A helical surface that mixes tyrosines and aliphatic side chains with charged ones asks two things of a binder: to cover the nonpolar carbon, and to leave the nearby charges and hydroxyl groups with either water or a suitable partner. Such a surface was the site for a 93-residue minibinder against a PII-uridylyltransferase/glutamine-synthetase adenylyltransferase domain-containing protein from unclassified Deltaproteobacteria.

Target sequence: MNLEECSNLPGWELVEKGICDLRDGRLTEHSWLVTCAVTRLRALGLEIPNAEAGSTEAELQLYRLLVSSEVSDPYYRYNSMLRRLVSFEQALEAVVWRERRAAASDRPELASVQSS

Starting binder: MKEEIRELLKSEKLNMKDKRLLILLLAHAEVNPISEEKEKKIAKYANEVLELVENNASDEEIRKVFKKIGKVALKIGDEPFKKGIKAQLKEIQ

Backbone model:
């Protein structure tokens, strides 16, 4: 998966920031947001370093930061960030499956060995 | 109180919407003091939910006790926290 191909997907600005923060070892709202979905994002082809917490722990840490940062409505921001992350995941998944289907059509013999 | 909530967060029988109520409460409790009385009530109800989960009780029975945790949580935080708890209680319906 090419990072430039992600730049037009909804929510990329949050995910890109989170990956950069993780790469630099910074624990921020965006780093915890990306960690919430790290397994799925990696499965979809993103290189995500240093994200080791499970999704429940990552959501806890994200909300903790929002409460501590004196955001005026931490729950609204928390929910908004999670919804945008889901939108990004869905958009990325659609791109990945279109690319995999196109590749299978270019190689019909390989497509015929694909399991059910 | 926090131990019981963390144990509930490990459960595969609770869906993520249920867990978000617990996440809000646990994160609040890690930053803000909560009266001993309210901590004991939440711990009691959390243990009741854990017991119901272990005994494969119906979702309705589990949800009924789970909502009591939310009711106590509505009495412990500021308005932004209460707003979040109210929203999550609606999601559990």
């Amino acid at each position: 998966m090419n990072l430039e191909e992600c730049s037009n997907l909804p929510g990329w600005e949050l995910v890109e920031k989170g990956i950069c923060d993780l790469r630099d070892g910074r624990l921020t709202e965006h780093s915890w947001l990306v960690t919430c979905a790290v397994t799925r994002l990696r499965a979809l082809g993103l290189e995500i370093p240093n994200a080791e917490a499970g999704s429940t722990e990552a959501e806890l840490q994200l909300y903790r930061l929002l409460v501590s940062s004196e955001v005026s409505d931490p729950y609204y921001r928390y929910n908004s960030m999670l919804r945008r992350l889901v939108s990004f995941e869905q958009a990325l998944e659609a791109v990945v499956w279109r690319e995999r289907r196109a590749a299978a059509s270019d190689r019909p013999e390989l497509a015929s060995v694909q399991s059910s | 109180m926090k131990e019981e909530i963390r144990e509930l967060l490990k459960s595969e029988k609770l869906n993520m919407k249920d867990k978000r109520l617990l996440i809000l409460l646990l994160a609040h409790a890690e930053v803000n003091p909560i009266s001993e009385e309210k901590e004991k009530k939440i711990a009691k109800y959390a243990n009741e939910v854990l017991e119901l989960v272990e005994n494969n009780a119906s979702d309705e029975e589990i949800r009924k006790v789970f909502k009591k945790i939310g009711k106590v949580a509505l009495k412990i935080g500021d308005e932004p926290f209460k707003k979040g708890i109210k929203a999550q209680l609606k999601e559990i319906q």

A script chose the swaps, and each candidate was made from, and compared with, the best design up to that point, called the template. All structures and binding effects described here were computed, and only experiments could confirm them.

The first candidate, Arg20Ser in the binder's second helix, was a poorer predicted binder than the starting design. It traded a long, positively charged side chain for a short, neutral one. Neither design could be placed reliably on the target, so no particular contact could be blamed.

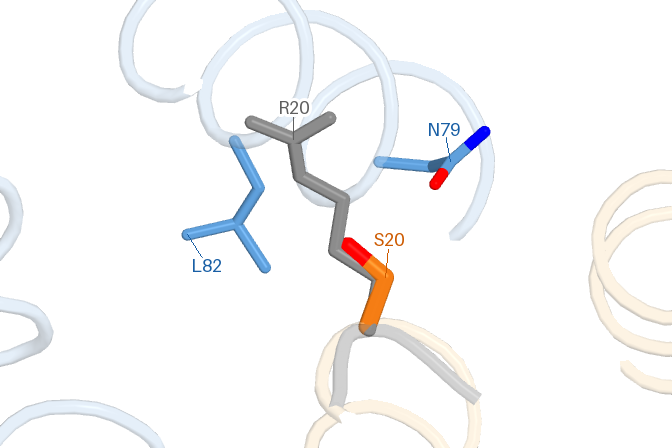
Arg20Ser near target Asn79 and Leu82, with the old binder laid onto the new pose, the old side chain in gray, the new one in orange and target residues in blue. Here and below, any dashes link polar atoms that lie close in one sampled model; the text goes by what most predictions agree on, which may be fewer bonds.

Leu9Thr, in the first helix, was predicted to weaken binding. Threonine is smaller and more polar than leucine and less suited to a helix, and any of these could have mattered. With the binder's position uncertain before and after, the cause remained open.

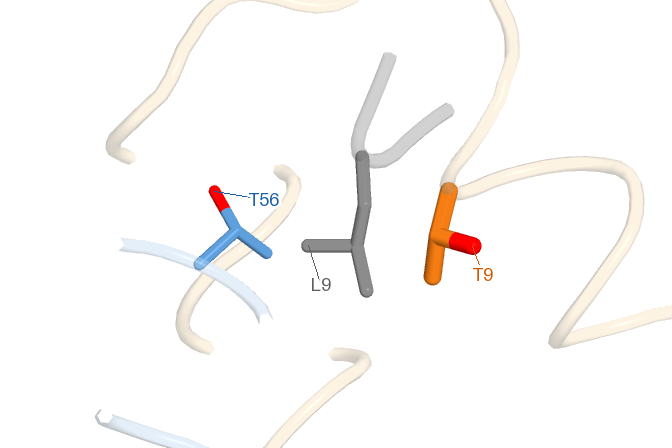
Leu9Thr on the binder, shown with target Thr56.

Arg20Met gave a predicted loss. Methionine kept much of arginine's length but none of its charge, and again no dependable complex emerged. Since a short and a long neutral replacement had both fallen behind, the charged end of the arginine may have been useful.

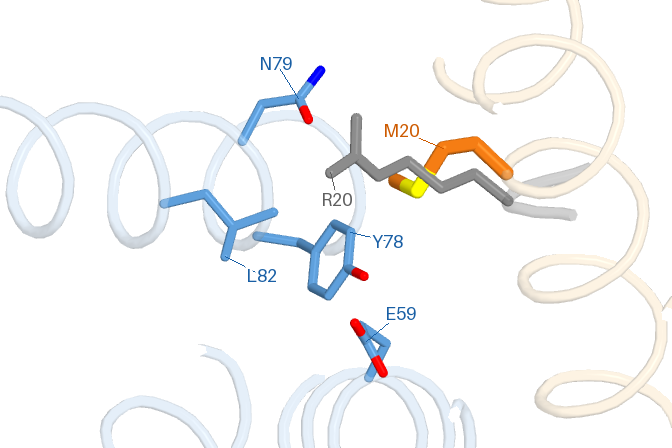
Arg20Met with target Glu59, Tyr78, Asn79 and Leu82.

For Leu24Ala, in the second helix, the predicted effect was negative. Trimming leucine to a methyl group removed nonpolar surface that might have served either the fold or the interface. The binding geometry was still too uncertain to tell which, and the starting design remained the template.

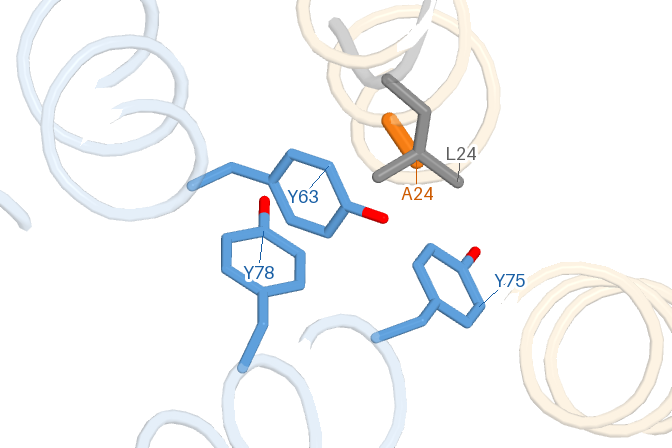
Leu24Ala with target Tyr63, Tyr75 and Tyr78.

Ala46Leu, in the third helix, was predicted to strengthen binding greatly. The binder now took up a well-defined position on the target, yet Leu46 itself made no consistent contact with it. The benefit was therefore probably indirect: a larger hydrophobic side chain may have improved packing among the binder's own helices and steadied its binding face. This candidate became the template, with residues of the second and fifth helices meeting the target.

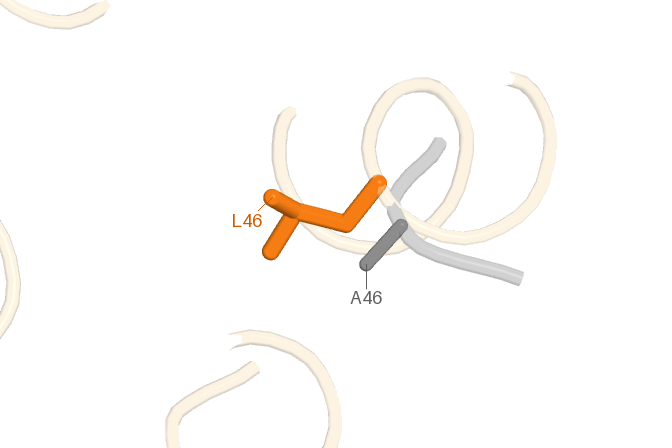
Ala46Leu in the binder, with no target residue near enough to be drawn.

The pair Lys19Met/Leu24Ile produced a large predicted loss. In the template's second helix, Lys19 had grazed target Thr56, and Leu24 had rested against target Tyr63 and Tyr75. After the swaps, the binder could no longer be placed with any certainty. One swap removed a charged amino group and the other moved a side-chain branch closer to the backbone, but this candidate alone could not separate their effects.

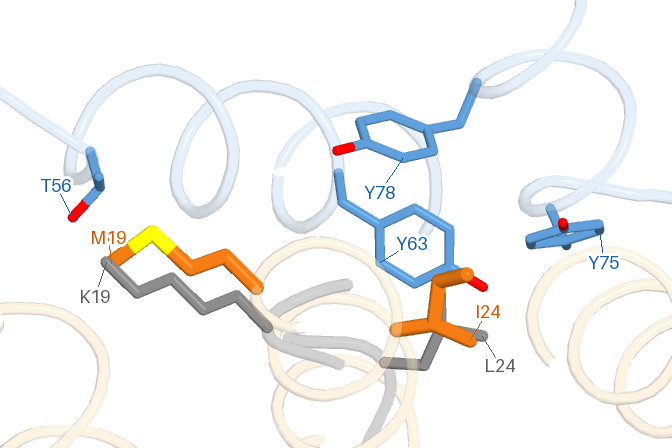
Lys19Met/Leu24Ile with target Thr56, Tyr63, Tyr75 and Tyr78.

Gln88Glu, in the fifth helix, made a far poorer predicted binder. Gln88 had formed a hydrogen bond to target Tyr75, and with glutamate the complex lost its defined arrangement. The two side chains are almost the same shape, which pointed to chemistry as the cause. Glutamate lacks the amide's hydrogen-bond donor, and its negative charge would be costly to shield from water beside an aromatic ring.

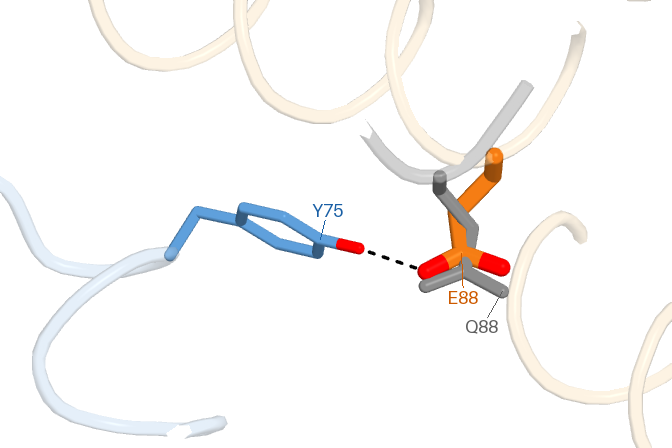
Gln88Glu beside target Tyr75.

Leu24Ile/Val31Lys brought a predicted gain. Ile24 lay against target Tyr63 and Tyr75, as leucine had. Farther along the second helix, Val31 had only brushed target Val67, whereas the longer lysine lightly reached both Val67 and Ser68. Elsewhere, binder Lys19 gained a hydrogen bond to target Thr56. Lysine may suit a partly exposed edge better than valine, although neither swap could be credited alone. Both were carried into the new template. Because isoleucine was acceptable here, Lys19Met became the likelier cause of the loss with Lys19Met/Leu24Ile.

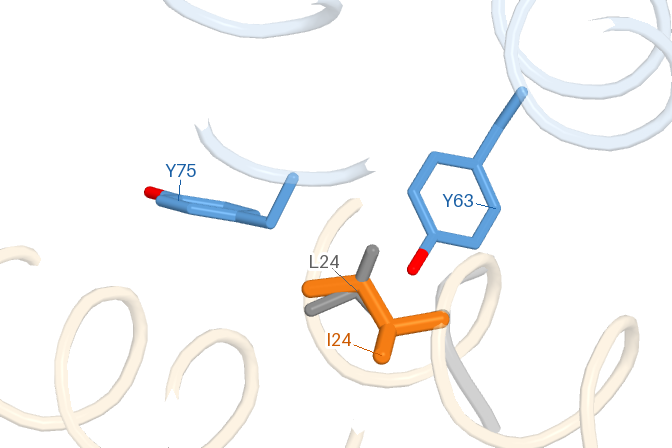
Leu24Ile with target Tyr63 and Tyr75.

Glu30Arg, in the second helix, was predicted to weaken binding sharply. Glu30 had formed a salt bridge with target Arg64, and once its charge was reversed the binder had no reliable placement. The simplest reading was that an attraction had become a repulsion. Binder Arg6 also lay close to Arg64, so another positive charge in that area may have been especially unwelcome.

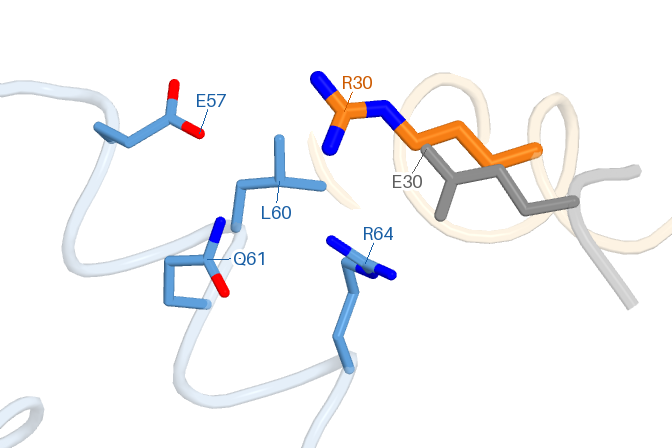
Glu30Arg with target Glu57, Leu60, Gln61 and Arg64.

With Gly84Thr, in the fifth helix, the predicted effect was negative. Glycine had made only glancing contact with target Tyr75, while threonine sat against it, so closer contact did not translate into a better design. A branched, partly polar side chain may have crowded the tyrosine or buried a hydroxyl without a partner, but the contacts did not establish either explanation.

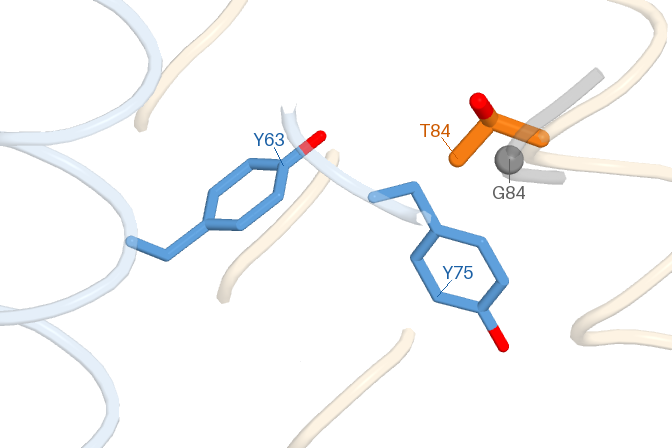
Gly84Thr with target Tyr63 and Tyr75.

Leu26Trp/Pro80Val was a much poorer predicted binder than the template. In the second helix, Leu26 had leaned on target Leu60, and the bulkier tryptophan extended to Arg64 as well. In the fifth, Pro80 had skimmed target Ser72 and Pro74, whereas valine settled against Pro74. New salt bridges joined binder Arg6 to target Glu57 and binder Lys83 to target Asp73, and Arg6 was no longer near the like charge of Arg64.

Against these apparent benefits, binder Glu30 lost its salt bridge to Arg64 and binder Lys19 lost its hydrogen bond to target Thr56. The indole ring may have intruded on the Glu30 pairing, although removing a proline could also have altered the backbone, and the two effects were not separated.

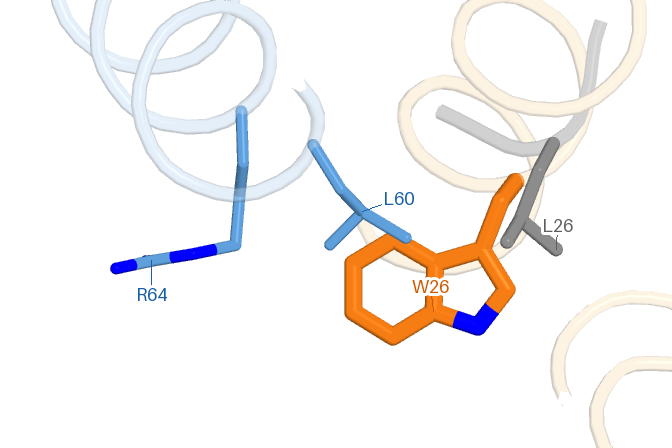
Leu26Trp with target Leu60 and Arg64.

Glu91Ala, in the fifth helix, left predicted binding essentially unchanged. Glutamate had only just reached target Tyr75, and alanine had no lasting contact with the target, consistent with a peripheral position that contributed little. The salt bridge between binder Lys83 and target Asp73 appeared again, without an evident net benefit. The swap was not kept.

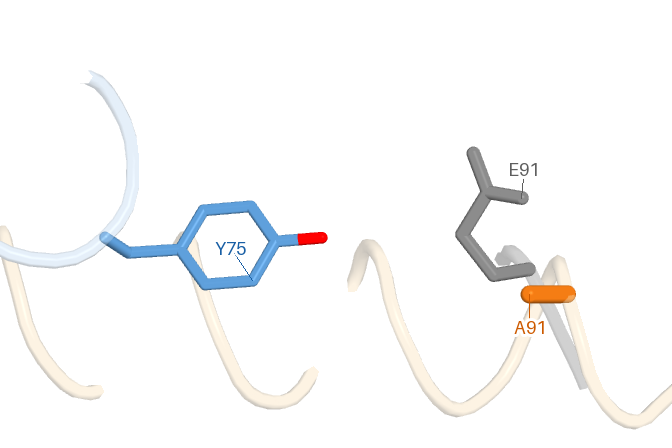
Glu91Ala near target Tyr75.

Ala27Val, in the second helix, was predicted to strengthen binding. Alanine had contacted target Tyr63, and valine kept that contact while also fitting against Arg64 and Val67. Its extra methyl groups probably filled spare room between the aromatic ring, the aliphatic stem of the arginine and the target valine. Unlike the candidate with tryptophan at the neighboring position, this one preserved the salt bridge from binder Glu30 to Arg64. It became the template.

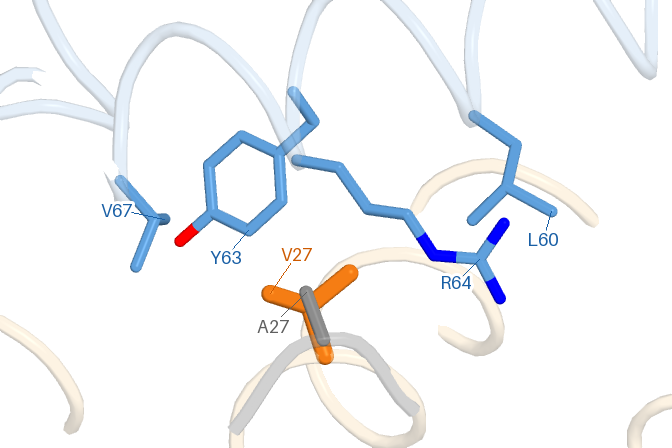
Ala27Val with target Leu60, Tyr63, Arg64 and Val67.

Ile23Val resulted in a predicted loss. One helical turn from Val27, Ile23 had nestled against target Glu59, Leu60 and Tyr63. Valine, shorter by one carbon, retained Leu60 and Tyr63 but no longer reached Glu59. A salt bridge appeared between binder Glu91 and target Arg83, but it apparently did not make up for looser packing in the middle of the interface.

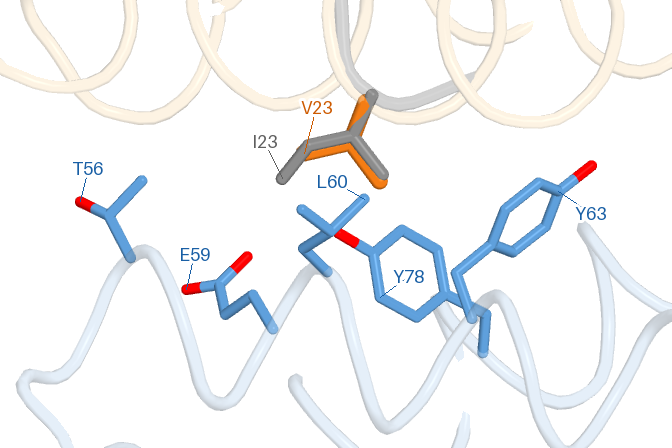
Ile23Val with target Thr56, Glu59, Leu60, Tyr63 and Tyr78.

For Arg20His/Ile23Tyr, the predicted effect was strongly negative. In the template, Arg20 had stretched along target Glu59, Tyr78 and Leu82 and made a salt bridge with Glu59, while Ile23 filled the adjoining space by Leu60 and Tyr63. The candidate had no well-defined binding mode. Histidine is shorter than arginine and mostly neutral, and tyrosine may have been too large for the isoleucine's space, so either swap could have been responsible. The arginine's contacts also suggested, in hindsight, why serine and methionine had fared poorly there.

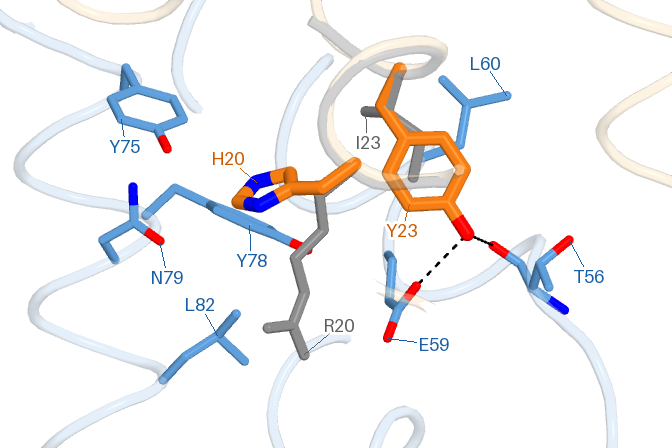
Arg20His/Ile23Tyr with target Thr56, Glu59, Leu60, Tyr75, Tyr78, Asn79 and Leu82.

Leu9Val/Glu30Tyr was predicted to weaken binding substantially. Valine still lay against target Thr56, as Leu9 had, but Tyr30 gave up the salt bridge to target Arg64 and found no stable partner in its place. Binder Lys19 lost its hydrogen bond to Thr56, while binder Lys83 paired with target Asp73. The missing negative charge was a plausible cause, in line with Glu30Arg, though the smaller residue at position 9 may have contributed.

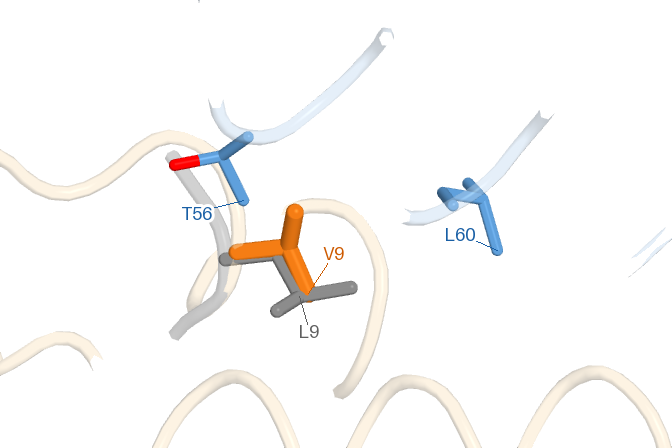
Leu9Val with target Thr56 and Leu60.

Glu30Tyr/Gln88Trp gave a large predicted loss. Tyr30 again failed to engage the target where glutamate had paired with Arg64. Gln88 had both packed against target Tyr75 and hydrogen-bonded to it, whereas tryptophan, for all its size, made only marginal contact. Each aromatic side chain thus displaced a specific polar interaction and supplied little packing in return, although their shares of the loss could not be assigned.

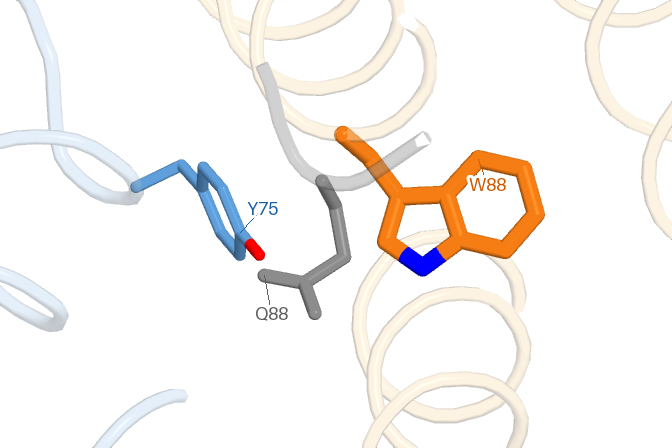
Gln88Trp beside target Tyr75.

The best design overall was the template carrying Leu24Ile/Ala27Val/Val31Lys/Ala46Leu. It was a far better predicted binder than the starting design, and its modelled interface was well defined.

Final binder: MKEEIRELLKSEKLNMKDKRLLIILLVHAEKNPISEEKEKKIAKYLNEVLELVENNASDEEIRKVFKKIGKVALKIGDEPFKKGIKAQLKEIQ

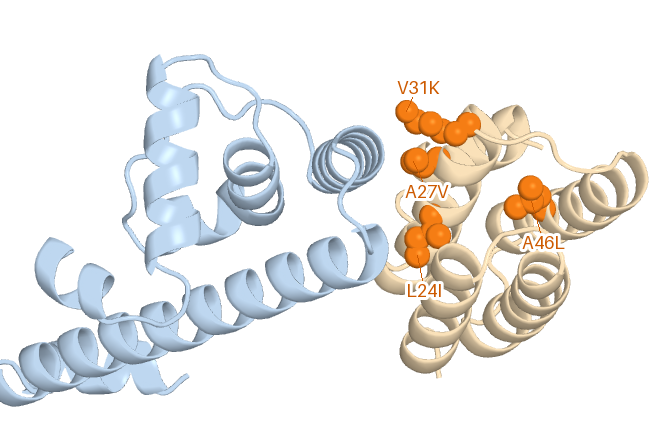
The whole final complex, with the target in pale blue, the binder in pale orange and the side chains that differ from the start as orange spheres.

The predictions favored a binder whose second helix laid a strip of medium-sized aliphatic side chains across the target. Binder Ile23 met target Glu59, Leu60 and Tyr63, Ile24 met Tyr63 and Tyr75, Leu26 met Leu60, and Val27 met Tyr63, Arg64 and Val67. Size mattered within this strip, with isoleucine preferred to valine at position 23 and valine to alanine at position 27. Binder Leu9 and Met16 by target Thr56, Lys31 by target Val67 and Ala87 by target Tyr75 extended the packing. Away from the interface, leucine at binder position 46 was strongly favored, perhaps as support for the fold.

Around that strip, the predictions favored matched polar partners: a long positive side chain at binder position 20 for target Glu59, a negative one at 30 for target Arg64, a neutral amide at 88 for target Tyr75 and, less certainly, lysine at 19 for target Thr56. They argued against reversing the charge at 30, removing it at 20 or adding a negative one at 88, and against shrinking positions 9, 23 or 24 or putting threonine at 84. Large aromatic replacements at 23, 26, 30 and 88 were tried only in paired swaps, but every such candidate was a much poorer predicted binder. New salt bridges elsewhere did not rescue any candidate that had given up the central packing or these polar partners.